# Designing a minibinder against Ribonuclease P protein component 2

The target is Ribonuclease P protein component 2: MADKPKTLPPTLREKKRYLAFEIISEKPLRFDAIVDAFWNALLTLLGELGTARTNVWFVKDAWDEKRQRGLVRCGHVQVENVRVALALITSIGGVRVIPHSLGVSGTMEGARKKFLGERTLKDFADET

The starting minibinder is: HVRLSPALQARFEALQRDVRETGPSVDEAYVRFARFQHANHQASFGEQELGDELWDRFIAAYAQ

This is the structural model for those sequences.
């Protein structure tokens, strides 16, 4: 079944989800090391096309190096694939790790508040 | 909202031009964009509006 454009409009193709995760590790890990490990896990699980279809986007400003917690955005139908890829990571740069999925939210602010222990702008507005 | 550094903007425009000139399949275009995002993950792509805007701009350029 072929359609005239090869793709649907991007804003209508799929909704986004934010997966909050934690990496328990012997040593702190930098954001780029986490991104590379996650990316390689996705490639291993899904291949290059499958990885691209997840539409993953690692949220740099959400990475908390001290707590080893972060967010990754993906298409809503891809959350389980991203969750499985996370679970496949056992070592990063020779450092043993134990990854944990903390939860999923439809918004970045919701994910930060619910799973990363961050107060939102709404929380501050309620106080003032 | 979306403001890219001159270097990042040039790389993004080069990606758009390459896709337009070579006419890859939808799947290949997805792969190229995903590689672009991965290679540039240290840039300020963290905000939801920025990521969505870049995707929309990429698709629009690909379609035309």
């Amino acid at each position: 079944m072929a359609d005239k454009p090869k793709t649907l409009p991007p804003t209508l193709r799929e909704k986004k989800r934010y997966l909050a995760f934690e990496i328990i590790s012997e040593k702190p890990l930098r954001f780029d090391a986490i991104v590379d490990a996650f990316w390689n896990a996705l490639l291993t699980l899904l291949g290059e096309l499958g990885t691209a279809r997840t539409n993953v986007w690692f949220v740099k400003d959400a990475w908390d190096e001290k707590r080893q917690r972060g967010l990754v955005r993906c298409g809503h139908v891809q959350v389980e694939n991203v969750r499985v890829a996370l679970a496949l990571i056992t070592s990063i740069g020779g450092v043993r790790v134990i990854p944990h999925s903390l939860g999923v939210s439809g918004t970045m602010e919701g994910a930060r508040k619910k799973f990363l222990g961050e107060r939102t702008l709404k929380d501050f507005a309620d106080e003032t | 909202h979306v403001r890219l550094s001159p270097a990042l903007q040039a790389r993004f425009e080069a990606l758009q031009r390459d896709v337009r000139e070579t006419g890859p399949s939808v799947d290949e275009a997805y792969v190229r964009f995903a590689r672009f995002q991965h290679a540039n993950h240290q840039a300020s792509f963290g905000e939801q509006e920025l990521g969505d805007e870049l995707w929309d701009r990429f698709i629009a350029a690909y379609a035309q």

All structures and outcomes here are computed predictions, with no experiment to confirm them.

## Helix 2, helix 3 and the loop between them

The first mutant combines D27E and Q37R in binder helix 2 with Q42N in the following loop. The modelled interaction gets much stronger, and this becomes the reference, the best design so far and the base for further replacements. The starting design cannot be placed reliably on the target. Now E27 rests against target L49, N42 hydrogen-bonds to target D32 and K60, and R37 lies against target N55 and W57, despite the like charge of target R73 nearby. The credit cannot be divided among the three.

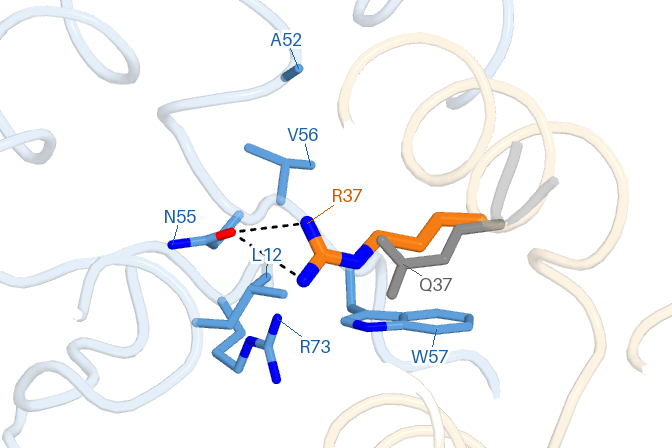
Q37R, with the old side chain in gray, the new one in orange and target residues, including N55, W57 and R73, in blue. Dashes in these pictures mark polar contacts in a single prediction; the description keeps to bonds found in a majority of the models.

G46E, in helix 3, strengthens the modelled interaction and is carried forward. The glycine has no steady partner, while the glutamate sits near target D61, another negative charge, so the contacts do not explain the gain. Glutamate favors helices more than glycine does and may steady the binder itself.

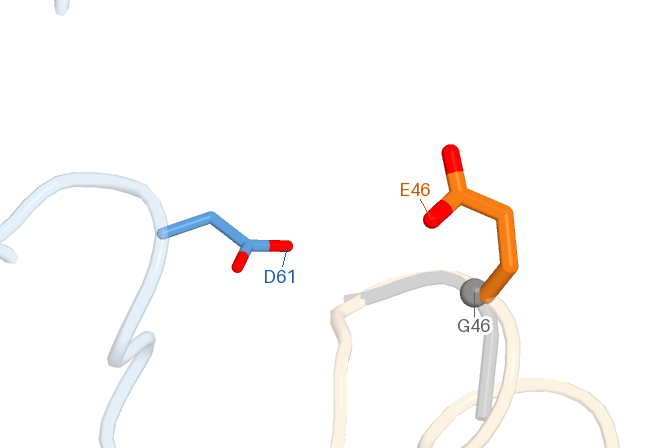
G46E beside target D61.

With A43G in the loop, the modelled interaction gets much weaker, and the reference stands. Alanine only grazes target K60, and glycine only grazes target W57. The losses lie next door: binder N42 gives up its hydrogen bond to target D32, and binder F45 loses its packing against target Y18 and its backbone hydrogen bond to target D61. A more flexible loop probably holds these neighbors less well.

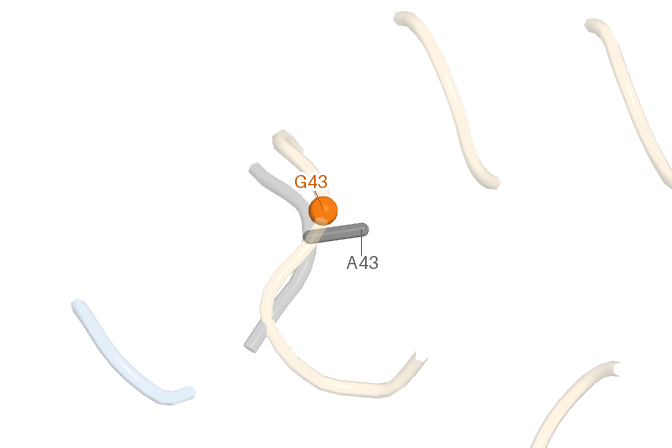
A43G, with no target residue near enough to be drawn.

The next mutant carries R37E and N40R in helix 2 and F45Y in helix 3. Its modelled interaction is far weaker. R37 hydrogen-bonds to target N55 and N40 brushes target W57, but neither successor keeps a steady contact. Y45 still meets target M108, but trades target Y18 for W57 and loses the backbone bond to target D61. The whole binder shifts, and no single replacement can be blamed.

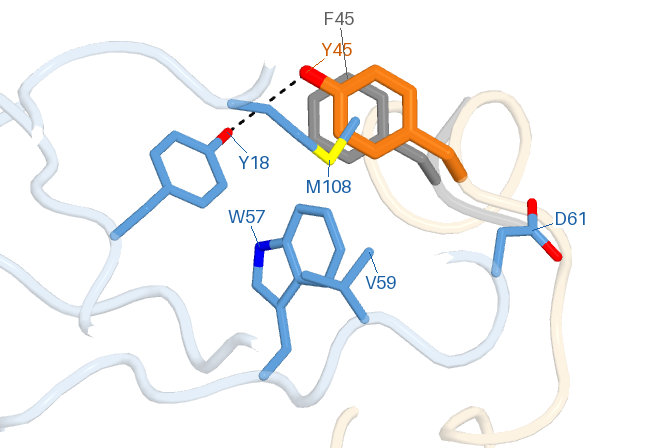
F45Y among target Y18, W57, D61 and M108.

V31A in helix 2, with E46G and Q48M in helix 3, weakens the modelled interaction greatly. Valine sits against target E48 and L49, which the smaller alanine hardly reaches. Methionine keeps contact with target W57 but lacks the amide through which Q48 bonds to the backbone of target F58. The helpful G46E is also undone, and binder E49 loses its salt bridges to target K16 and R73.

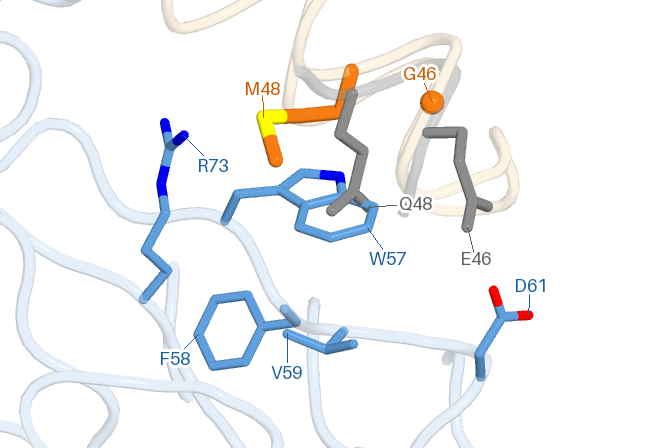
Q48M and E46G near target W57, F58, D61 and R73.

## Around target N55, W57 and R73

D52E lengthens a helix 3 side chain by one carbon, and the modelled interaction gets weaker. Aspartate touches target T11, hydrogen-bonds to target W57 and forms a salt bridge with target R73. Glutamate keeps the salt bridge but leaves T11 and merely leans on W57. Since the charge is unchanged, the shorter reach of aspartate appears to matter.

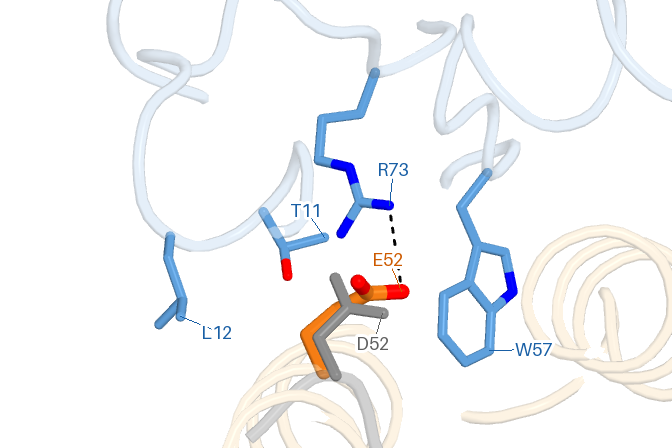
D52E with target T11, L12, W57 and R73.

Combining Y30E and R37L in helix 2 with E53A in helix 3 gives a much weaker modelled interaction. Position 30 touches the target only lightly either way. Leucine cannot make the hydrogen bond from position 37 to target N55, and alanine loses the contact of E53 with target L12. Binder Q48 also lets go of the target F58 backbone. Any of these losses may contribute.

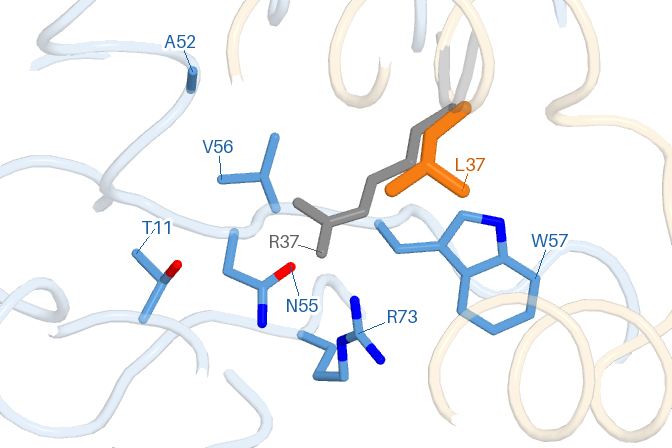
R37L near target N55, V56, W57 and R73.

A34V and R37T in helix 2 come with S44T in the loop, and the modelled interaction weakens sharply. V34 adds target W39 to alanine's contact with target A52, while position 44 still just skims target D61. T37 hydrogen-bonds to the backbone of target V56 in place of N55, and binder E49 loses its salt bridge to target R73. New contacts evidently need not add up to a better interface.

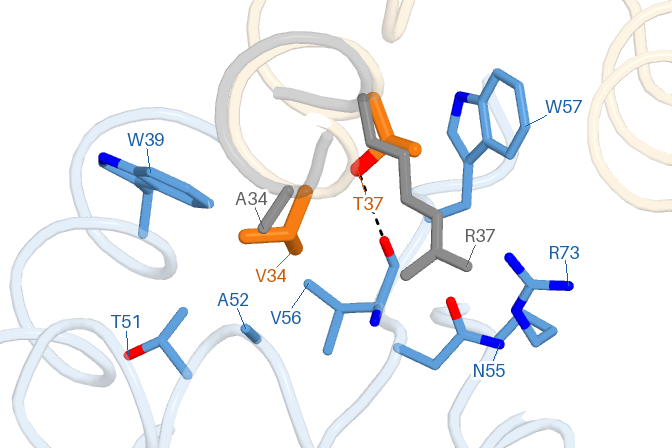
R37T and A34V with target W39, A52, N55, V56 and W57.

In the mutant with R37W and H38V in helix 2 and H41D in the loop, the modelled interaction is far weaker, and no reliable arrangement of the complex emerges. In the reference, H38 hydrogen-bonds to target D36 and rests on target W39, while H41 bonds to target D32 and lies against target F31 and V35. Valine has no polar group to offer, and aspartate would face an acid, though the bulky W37 may also be responsible.

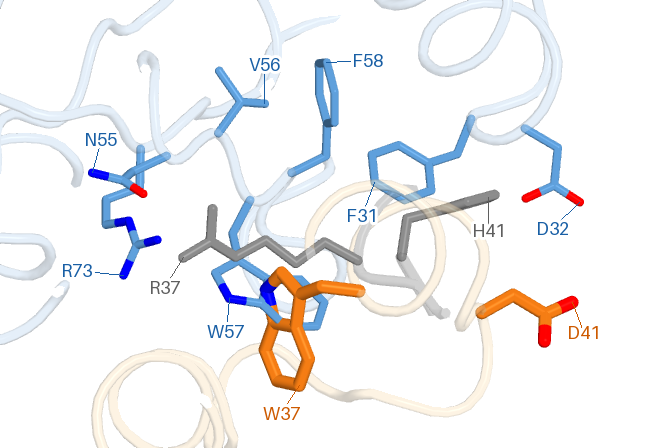
R37W and H41D, laid onto the reference's pose, near target F31, D32, N55 and W57.

R37D, H41W and E53I together also make the modelled interaction much weaker, again leaving the binder's position uncertain. The replaced residues bond to target N55, bond to target D32 and touch target L12, respectively. Tryptophan may be too large for the histidine's place, but there are no dependable new contacts to test that idea.

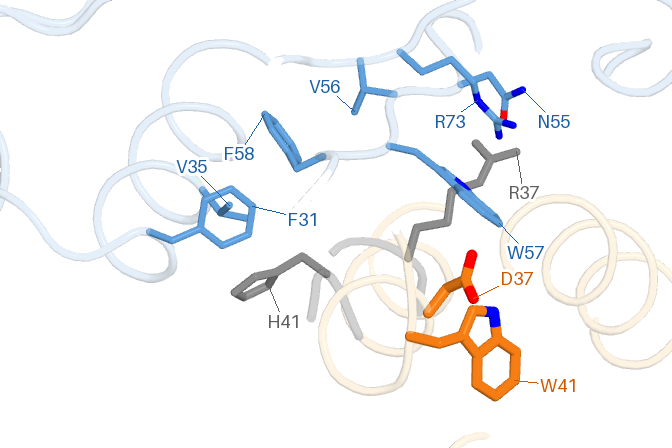
R37D and H41W with target F31, V35, N55, W57 and R73.

R37Q and N42Q restore two starting residues, alongside G51L in helix 3. The modelled interaction gets stronger, and this mutant becomes the reference. Q37 keeps the bond to target N55 and the contact with target W57 without putting a positive charge beside target R73. L51 reaches W57, where glycine offers nothing. These changes plausibly outweigh the loss of hydrogen bonds from position 42 to target D32 and K60, and of binder E49's salt bridges, although none is tested alone.

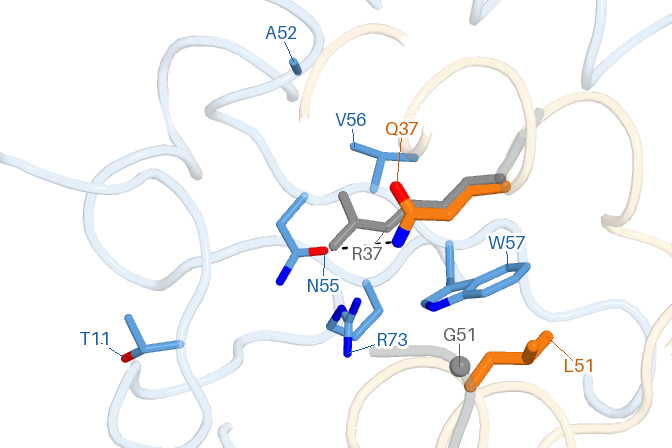
R37Q and G51L around target N55, W57 and R73.

## The face of helix 2 and its neighbors

Against this reference, V26L in helix 2, S44L in the loop and D52E in helix 3 yield a far weaker modelled interaction. Both leucines make only glancing contacts. E52 again keeps the salt bridge to target R73 while losing the hydrogen bond to target W57. The binder shifts, separating its Q37 from target N55 and W57, and its F45 from target Y18.

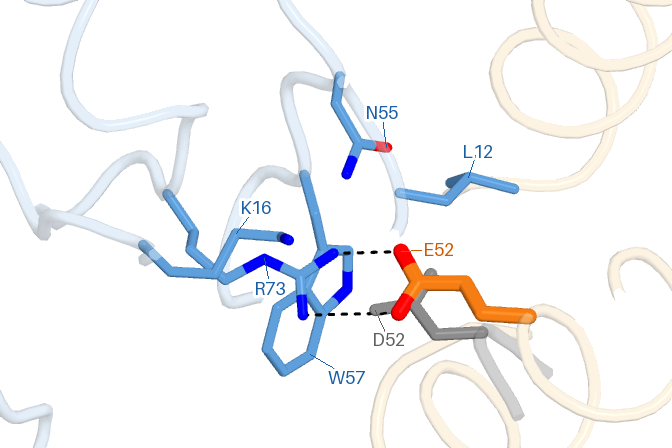
D52E near target L12, K16, W57 and R73.

With E27Y, Q37M and S44T, the modelled interaction gets much weaker. Tyrosine exchanges a salt bridge with target R53 for packing against target L49, and T44 stays at the margin. Methionine touches target W57 but cannot reproduce glutamine's bond to target N55. As the binder moves, helix 3 loosens: Q48 loses its bond to the target F58 backbone, L51 its packing on W57, and D52 its bond to W57.

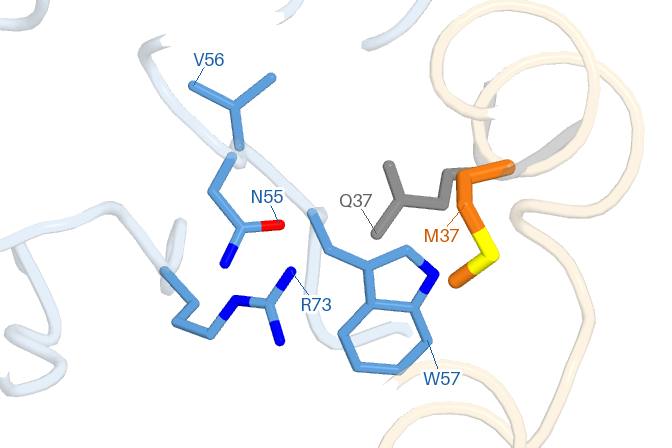
Q37M with target N55, V56, W57 and R73.

Q37N alone weakens the modelled interaction. The amide remains, but on a side chain one carbon shorter it misses target N55 and scarcely meets target W57. The same contacts of binder Q48, L51 and D52 disappear, although Q48 finds a new bond to W57. Glutamine's length seems to help both helices settle around this tryptophan.

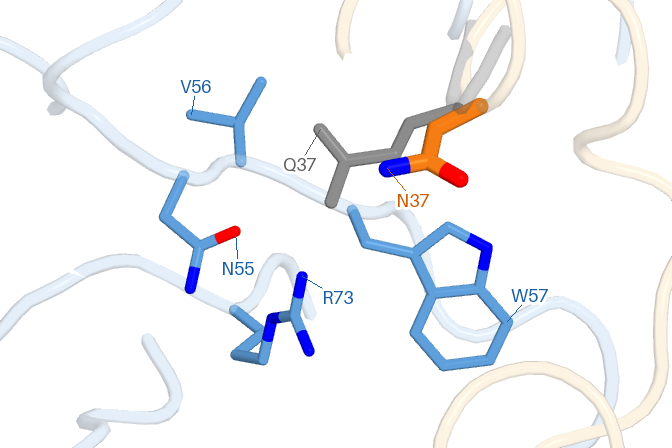
Q37N beside target N55, V56, W57 and R73.

The single replacement A34E, in helix 2, leaves the modelled interaction weaker. Alanine fits against target W39 and A52. Glutamate keeps both, adds target T51 and hydrogen-bonds to W39, while binder D56 loses touch with target T11. The contacts hardly explain the decline; one possibility is the cost of partly burying a charge.

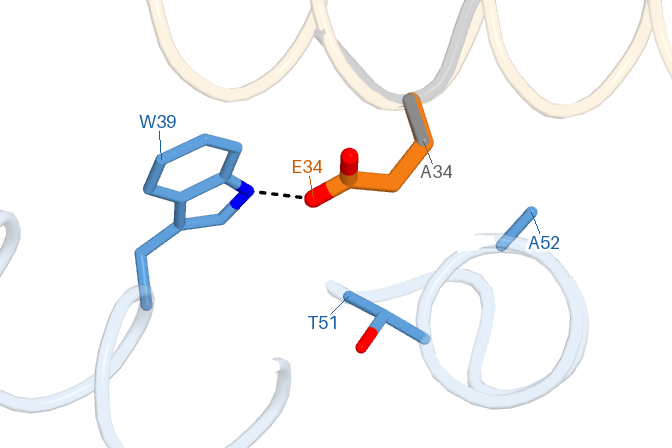
A34E among target W39, T51 and A52.

For V26T, E27Q and R35E, all in helix 2, the modelled interaction is essentially unchanged, and the reference is kept. T26 gains a contact with target T7, Q27 gives up the salt bridge to target R53, and E35 turns a salt bridge with target E48 into a pairing of like charges. Either these bridges contribute little, as is common near solvent, or the new contact compensates.

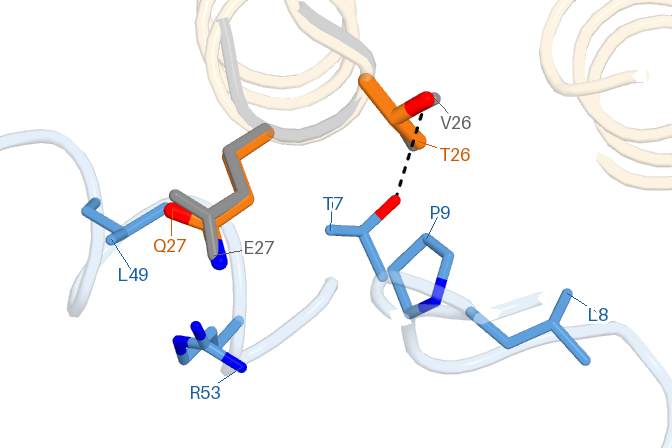
E27Q and V26T near target T7, L49 and R53.

Q37E swaps an amide for an acid of nearly the same shape, and the modelled interaction gets much weaker. The hydrogen bond to target N55 and the packing against target W57 fade to light touches, and no salt bridge forms with nearby target R73. Binder Q48, L51 and D52 again lose contacts with target F58 and W57. The site appears to suit a hydrogen-bond donor, which glutamine and arginine have and glutamate lacks.

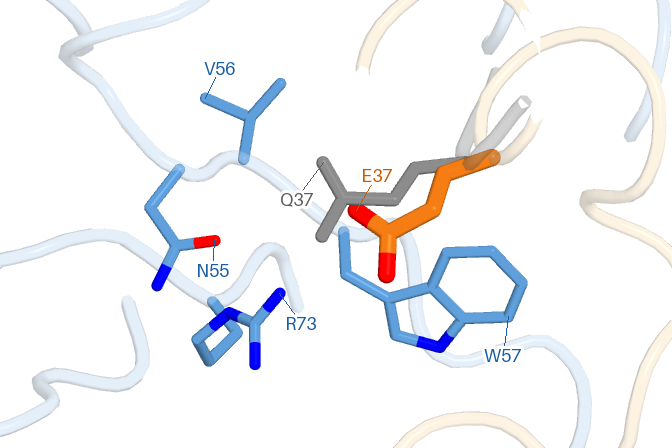
Q37E with target N55, V56, W57 and R73.

A mutant bearing R35K, Q37H and L51K shows a far weaker modelled interaction. K35 preserves the salt bridge to target E48. H37 rests on target W57 without bonding to target N55, and K51 loses leucine's contact with W57. Farther away, binder F45 parts from target Y18 and D61. Positions 37 and 51 are the likelier causes, though this mutant cannot separate them.

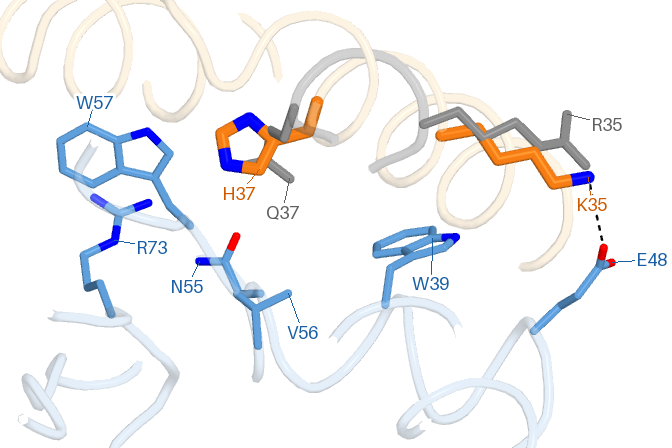
Q37H and R35K near target W39, E48, N55 and W57.

## The whole interface

The best design overall is the reference produced by R37Q, N42Q and G51L: HVRLSPALQARFEALQRDVRETGPSVEEAYVRFARFQHANHQASFEEQELLDELWDRFIAAYAQ

It differs from the start only by D27E, G46E and G51L, yet its modelled interaction is much stronger and its interface is predicted with confidence.

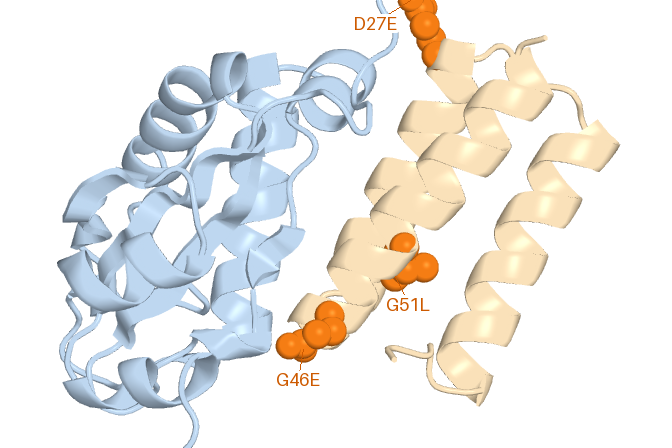
The final complex, with the target in pale blue, the binder in pale orange and side chains that differ from the start as orange spheres.

The predictions favor a binder that surrounds target W57 from two helices. Binder position 37 does best with glutamine, neutral and long enough to bond to target N55. Position 52 prefers aspartate, which engages both target W57 and R73. Single replacements also support alanine at binder positions 34 and 43, and glutamate over glycine at 46.

With less certainty, because the replacements come in groups, the predictions favor a hydrophobic L51 against target W57, the Q48 amide at the target F58 backbone, the F45 ring against target Y18 and M108, and histidines at 38 and 41 facing target D36 and D32. The salt bridges of binder E27 and R35 look more negotiable.

The predictions argue against glycine at binder position 43, glutamate at 34, a longer acid at 52, and a shorter or acidic side chain at 37, even with a target arginine close by.